# Editing a nanobody against CutA

The target is the divalent-cation tolerance protein CutA from a candidate division WOR-3 bacterium. The site on it combines the end of a helix, the loop that follows and neighbouring strands.

Target sequence: MEENIILIICTFPDKDSALKVSKFLIQNKLAACVNIFPCESFFYWENKLSEEKEYIAFIKTREKLFEKVKKEIEKIHPYSIPEIISFKISNVNEKYFEWVLRETKEVNI

Starting nanobody (VHH) sequence: EVQLVESGGGLVQAGGSLRLSCAASGRTFSINSMGWFRQAPGKERTFVARIFVSSGKIYYADSVKGRFTISRDNAKNTVYLQMNSLKPEDTAIYYCAAILPGLRRQNGWYWGQGTQVTVSS

Folding the sequences together gives this model.
Amino acid sequence: MEENIILIICTFPDKDSALKVSKFLIQNKLAACVNIFPCESFFYWENKLSEEKEYIAFIKTREKLFEKVKKEIEKIHPYSIPEIISFKISNVNEKYFEWVLRETKEVNI
Amino acid sequence: EVQLVESGGGLVQAGGSLRLSCAASGRTFSINSMGWFRQAPGKERTFVARIFVSSGKIYYADSVKGRFTISRDNAKNTVYLQMNSLKPEDTAIYYCAAILPGLRRQNGWYWGQGTQVTVSS
Repeated sequence: MEENIILIICTFPDKDSALKVSKFLIQNKLAACVNIFPCESFFYWENKLSEEKEYIAFIKTREKLFEKVKKEIEKIHPYSIPEIISFKISNVNEKYFEWVLRETKEVNI
Repeated sequence: EVQLVESGGGLVQAGGSLRLSCAASGRTFSINSMGWFRQAPGKERTFVARIFVSSGKIYYADSVKGRFTISRDNAKNTVYLQMNSLKPEDTAIYYCAAILPGLRRQNGWYWGQGTQVTVSS
């Protein structure tokens, strides 16, 4: 059975929280790479349009690590409803794929 | 606004037990989750345990799994941390923490003032 890799998207209220989570994930081989971007978020909350400045993290890792990554984020995330969603990576160049596997833990099912 | 007050800290020998309590007051109806963090001398505050109010989902740091138990008394808006098989490495100031509903505008963690736990060998 082939290993799949994913992109996990998670948002944070500030750069410091995004960095703390990202460094933990990298240091524990739960992610191969995390990209962090500032963003502007728009959504309705309690019937009011909210406009917020946030930081979004793009986390590249193994599909089989999603639940571990989710649990680690949920332990310390400062939101009551954190965004933790993933996308399967349909196509990837071979050298990058191999690098992601080298930099992350293999999960026993 | 929520206020958190910890109690139950103290000095204990390795292998012993302590039970920490955290009473929440103020706008406690809206608390989404409560938990415990700890800070050892010269180190950053680290996660210990978290319980979500509605779902009852519980998380532990790997270093305390099997030894610590978090629980909550909904009627008293109180969270507990039962600490068994204590090790000198568990020596720290233990902080109660809470998250209220909402995103960024409702802010992040609310913190108590902390209670000292010292485990002697």

Numbering runs sequentially along each chain and follows no antibody scheme. All structures, and every verdict on whether an edit strengthens, weakens or preserves binding, are computed rather than measured.

On the target, the helix presents Lys71, Glu74, Lys75 and Ile76, the loop runs from His77 to Glu83, and the strands carry Phe43, Trp45, Glu52 and Glu54. The nanobody meets them with its framework and its three binding loops, CDR1 to CDR3. Each mutant is made from and compared with the reference, the best design so far, which at first is the starting nanobody.

1. If Ile99→Phe/Leu100→Pro/Asn107→Arg were the only difference from the reference, would binding remain the same? No, it is predicted to fall sharply. In the reference's CDR3, Ile99 rests on target Pro78 and Ser80, while Leu100 and Asn107 graze the same loop. The mutant cannot be placed reliably on the target. A bulky ring, a backbone-restricting proline or a long charged side chain could each disturb the fit, but their effects cannot be separated.

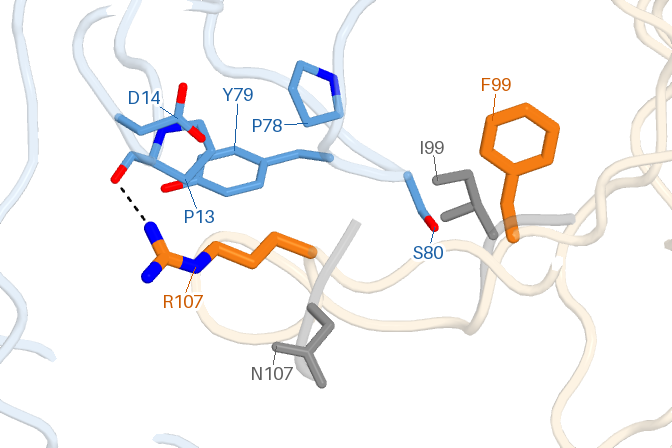
Asn107→Arg and Ile99→Phe near target Pro78, Tyr79 and Ser80, with old side chains gray, new ones orange and target residues blue. Only one of the repeated predictions is pictured each time, with dashes for its possible hydrogen bonds; a bond that most other predictions lack is treated as absent in the text.

2. Would Leu103→Pro/Arg105→Thr/Asn107→Gly make a stronger or a weaker candidate? Stronger, the prediction suggests, and this mutant becomes the reference. In CDR3, Leu103 has no consistent partner, whereas Pro103 lies against target Phe43 and Trp45, aromatic surfaces well suited to a proline ring. Thr105 settles against target Glu52, which Arg105 only brushes, and Gly107 stays peripheral. Binder Arg104 gives up its contact with target Glu52 and gains a salt bridge to Glu83. This comparison alone cannot divide the credit among the edits.

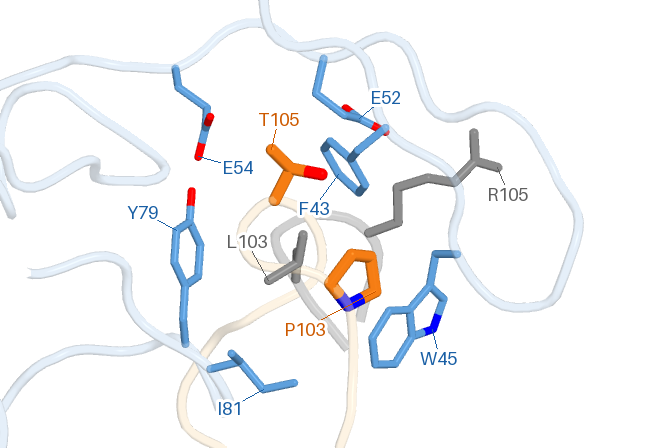
Leu103→Pro and Arg105→Thr with target Phe43, Trp45, Glu52 and Tyr79.

3. Is the Gln106→Arg version a better binder than the reference? No, the two are predicted to be about on par, so Gln106 stays. This CDR3 glutamine makes no lasting contact, while arginine forms a salt bridge with target Glu52. Binder Pro103, however, loses its contact with target Phe43. The changes may offset each other, or the new charge pair may simply be worth little.

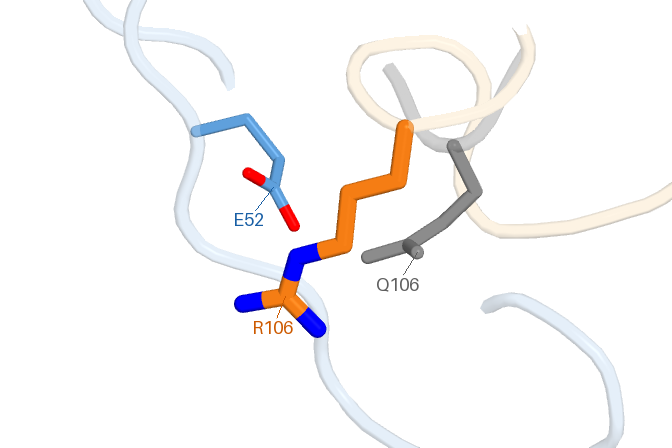
Gln106→Arg beside target Glu52.

4. Could Pro103→Tyr boost affinity for the target? No, it is expected to reduce binding. The proline's packing against target Phe43 and Trp45 disappears, and tyrosine finds no stable contact in its place. An aromatic side chain might seem a natural partner for this patch, but proline's compact shape or its restraint on the CDR3 backbone probably matters more.

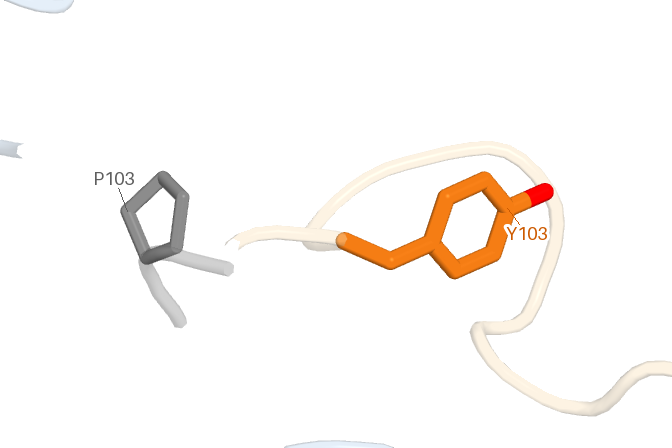
Pro103→Tyr, with the old binder laid onto the new pose and no target residue near enough to draw.

5. Can Arg50→Pro/Leu100→Phe/Arg104→Lys be ordered without fear of losing binding? No, predicted binding drops steeply. In the reference, Arg50 of CDR2 hydrogen-bonds to the backbone of target Glu74 and His77. In CDR3, Arg104 pairs with target Glu54 and Glu83, and Leu100 skims Ser80. No trustworthy arrangement emerges for the mutant. Proline cannot donate arginine's hydrogen bonds, and lysine may span two acids less well, but no single edit can be blamed.

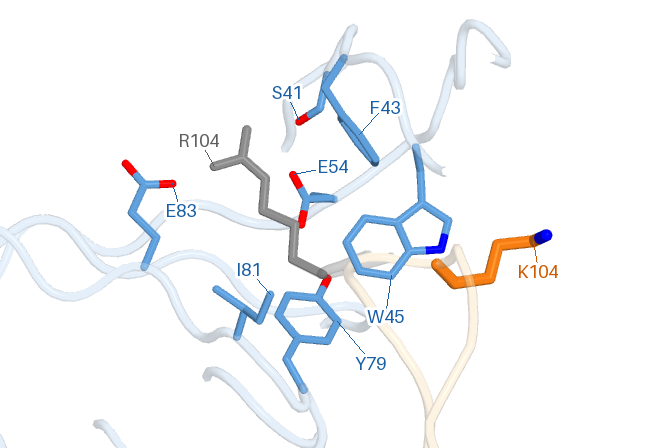
Arg104→Lys, with the mutant laid onto the earlier design's pose, near target Phe43, Glu54, Tyr79 and Glu83.

6. What is the impact of Tyr59→Phe/Leu100→Glu/Pro103→Gln on binding strength? Computed strength decreases greatly. The edits remove the CDR2 hydroxyl available to bond with target Glu74, put a charge at a position bordering target Ser80, and take away the proline that meets target Phe43 and Trp45. Any of these could contribute, and the mutant's placement is too uncertain to reveal new contacts.

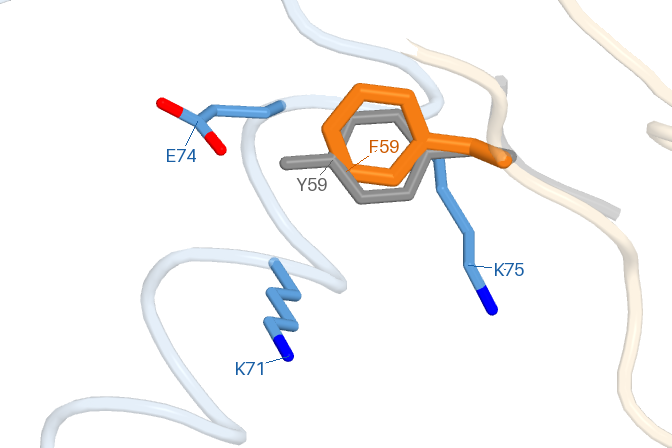
Tyr59→Phe beside target Lys71, Glu74 and Lys75.

7. If Thr105→Trp were the only difference from the reference, would binding remain the same? Yes, it is predicted to stay about level, and the edit is not kept. In CDR3, threonine touches target Glu52, while tryptophan spreads across Phe43, Ser50, Glu52 and Tyr79 and hydrogen-bonds to Glu52. The contacts do not explain why this broader coverage brings no gain.

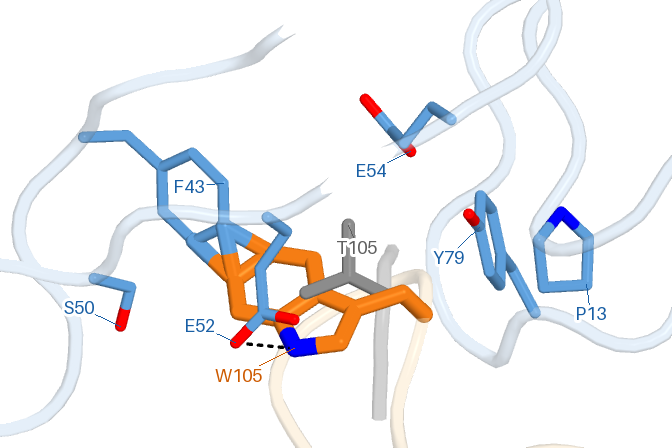
Thr105→Trp with target Phe43, Ser50, Glu52 and Tyr79.

8. Would the Arg50→Leu mutant be a stronger or a weaker candidate? Far weaker, by prediction. Leucine's nonpolar side chain cannot replace the hydrogen bonds from this CDR2 arginine to the backbone of target Glu74 and His77. This edit alone leaves the nanobody without a dependable position, which suggests that Arg50 anchors it where the target helix ends.

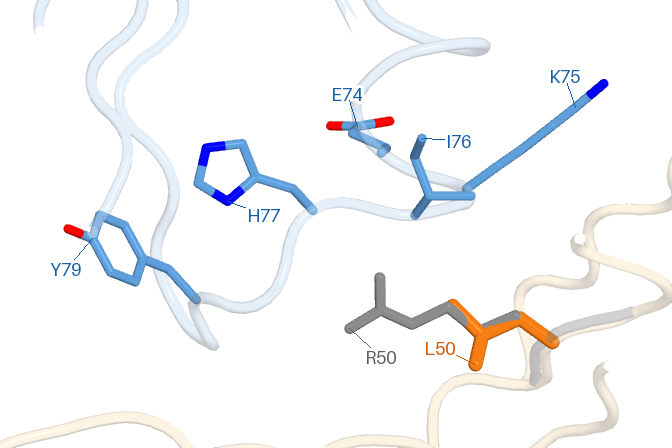
Arg50→Leu, with the mutant laid onto the earlier design's pose, near target Glu74, Lys75 and His77.

9. Is the Pro103→Leu version a better binder than the reference? No, it is modelled as a poorer one. Restoring the original leucine forfeits the packing on target Phe43 and Trp45 and leaves only a glancing contact with Tyr79. Because binder Thr105 and Gly107 remain, this reversal isolates a contribution from the proline itself.

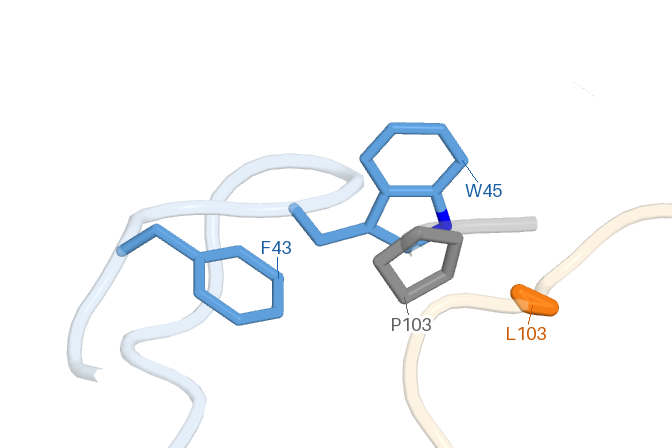
Pro103→Leu with target Phe43 and Trp45.

10. Could Arg50→Ser boost affinity? No, a large loss is predicted. Serine can form hydrogen bonds, but it is probably too short to reach the backbone of target Glu74 and His77, and again no convincing complex results. Together with the leucine result, this suggests that the position needs both length and hydrogen-bond donors.

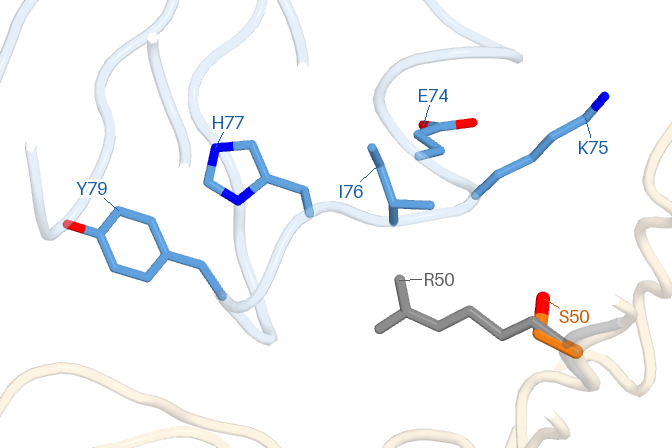
Arg50→Ser, with the mutant laid onto the earlier design's pose, near target Glu74, Lys75 and His77.

11. Can Tyr59→Leu be ordered without worrying about binding? No, binding is expected to drop. This CDR2 tyrosine lies along target Lys71, Glu74 and Lys75 and hydrogen-bonds to Glu74. Leucine still touches Glu74 and Lys75 but loses both the hydrogen bond and Lys71. Elsewhere, binder Lys57 gains a salt bridge to target Glu74, and binder Thr105 replaces Arg104 against target Tyr79, apparently without making up the loss.

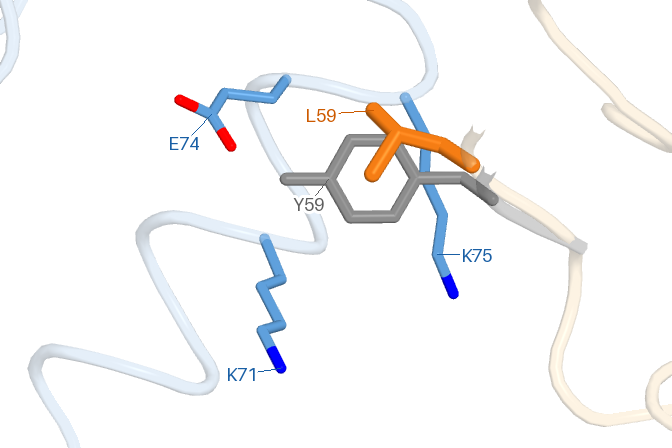
Tyr59→Leu beside target Lys71, Glu74 and Lys75.

12. How does Asn32→Gln affect binding strength? Predicted strength decreases. Asn32 in CDR1 sits against target Ser80, and the longer glutamine hydrogen-bonds to it instead. Meanwhile, binder Arg104 loses its packing on target Tyr79. The extra length may shift the fit along the target loop, costing more than the new bond returns.

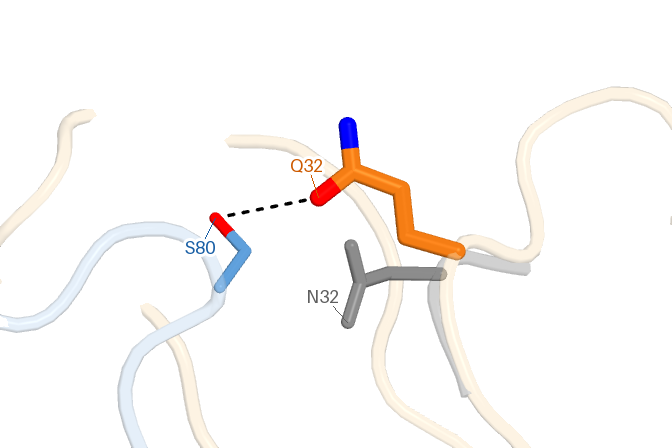
Asn32→Gln beside target Ser80.

13. If Ile99→Val were the only difference, would binding remain the same? No, it is predicted to increase, and this mutant becomes the reference. Both side chains rest on target Pro78 and Ser80, so the contacts offer no clear explanation. Valine keeps the branched, nonpolar character with one carbon fewer, which may let CDR3 sit more comfortably against the loop.

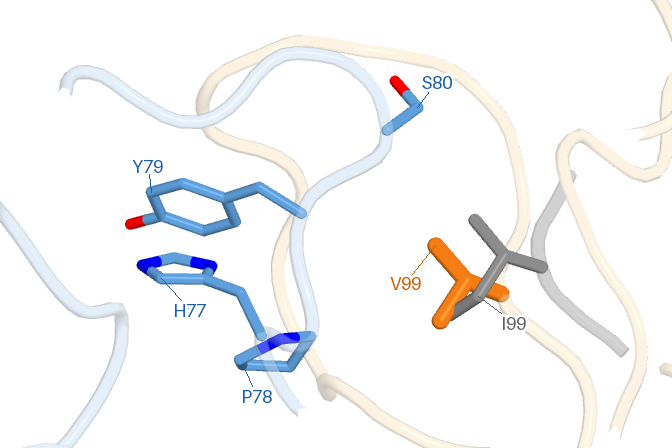
Ile99→Val with target His77, Pro78, Tyr79 and Ser80.

14. Would Arg104→Leu make a stronger or a weaker candidate? Weaker, the modelling suggests. In the current reference, this CDR3 arginine forms salt bridges with target Glu54 and Glu83, hydrogen-bonds to Thr11 and leans on Tyr79. Leucine trades these for nonpolar contacts with target Phe43, Trp45 and Ile81. Binder Thr105 gains a backbone hydrogen bond to target Tyr79, and binder Gln106 settles against target Glu52, yet the charge pairing appears to be worth more.

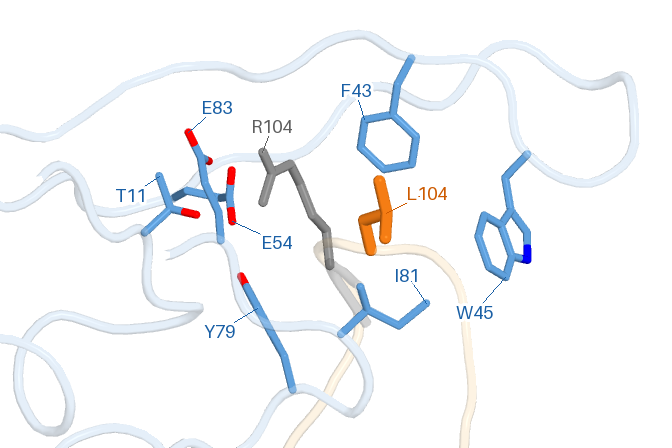
Arg104→Leu among target Thr11, Phe43, Trp45, Glu54, Ile81 and Glu83.

15. Is the Tyr59→Pro version a better binder than the reference? No, it is predicted to be poorer. Proline retains only the contact with target Lys75, losing Lys71 and Glu74. Binder Arg50 adds a hydrogen bond to the backbone of target Lys75, while binder Arg104 loses its bond to target Thr11. Like leucine, proline seems to lack the reach and polar tip that suit this helix.

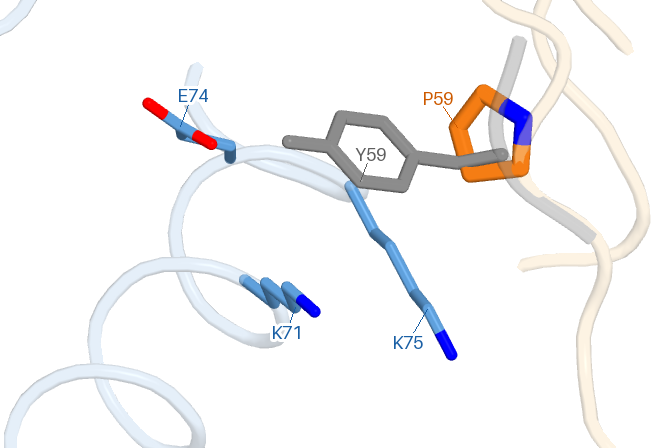
Tyr59→Pro beside target Lys71, Glu74 and Lys75.

16. Could Val99→Pro/Pro103→Glu/Gln106→Lys boost affinity? No, it is expected to reduce binding severely. In CDR3, Pro99 only grazes target Pro78 and leaves Ser80. Glu103 keeps target Trp45 and hydrogen-bonds to Ser50, but loses Phe43 and brings a negative charge close to Glu52. Lys106 scarcely reaches the target. Binder Arg104 also loses contacts with target Thr11 and Tyr79, and binder Trp109 its bond to the backbone of target Ile76. Repulsion and a distorted loop are plausible causes, though the edits are not separated.

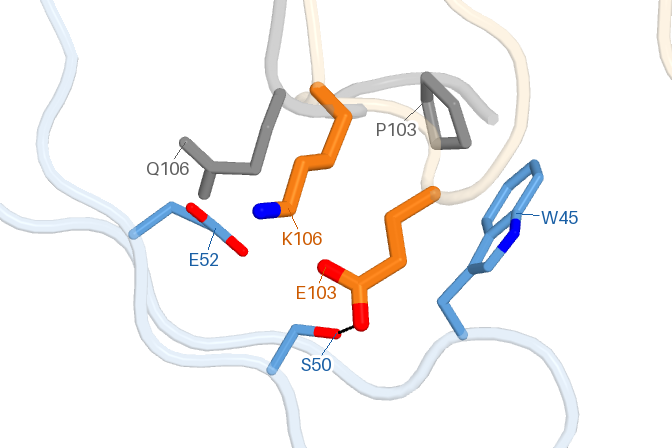
Pro103→Glu and Gln106→Lys, with the old binder laid onto the new pose, near target Trp45, Ser50 and Glu52.

17. Can Asn32→Asp be ordered without fear of losing binding? Yes, predicted binding improves, and this mutant becomes the reference. Aspartate sits against target Ser80 just as asparagine does, adding a negative charge to CDR1 without glutamine's extra length. The short shape may preserve the fit, but the unchanged contact does not explain the gain.

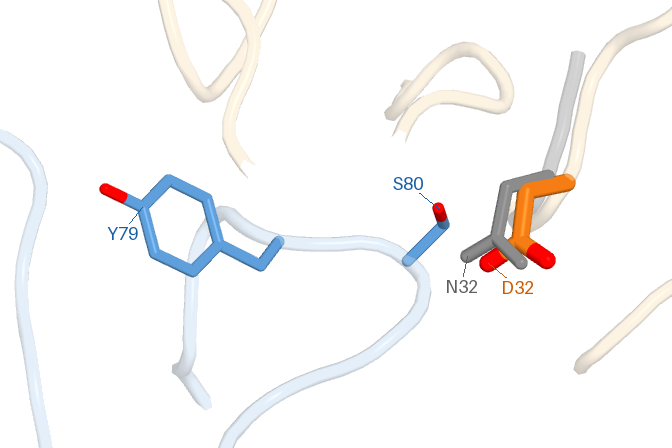
Asn32→Asp with target Tyr79 and Ser80.

The best design overall carries Asn32→Asp/Ile99→Val/Leu103→Pro/Arg105→Thr/Asn107→Gly. It is predicted to bind far better than the starting nanobody, with moderate confidence in the modelled interface.

Final sequence: EVQLVESGGGLVQAGGSLRLSCAASGRTFSIDSMGWFRQAPGKERTFVARIFVSSGKIYYADSVKGRFTISRDNAKNTVYLQMNSLKPEDTAIYYCAAVLPGPRTQGGWYWGQGTQVTVSS

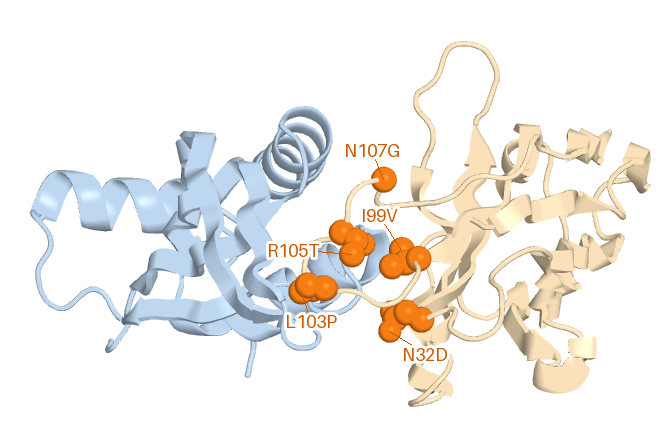
The whole final complex, with the target pale blue, the binder pale orange and side chains that differ from the start as orange spheres.

Along the target helix, the predictions favor a long hydrogen-bond donor, binder Arg50, reaching the backbone of target Glu74 and His77, and a hydroxyl-bearing ring, binder Tyr59, lying across the surface. Binder Phe37, Phe47 and Trp109 add aromatic packing around target Ile76, although none is tested by an edit.

At the target loop and strands, they favor short binder side chains, Asp32 and Val99, against target Ser80. They also favor a compact, rigid Pro103 on target Phe43 and Trp45, and a positive Arg104 between target Glu54 and Glu83. Binder positions 105 and 106 accept larger residues with no clear predicted benefit.

The predictions argue against replacing binder Arg50 above all, and also against shrinking Tyr59, lengthening residue 32, exchanging Pro103 for a larger residue or making residue 104 nonpolar. An added contact is not by itself a reason to keep an edit.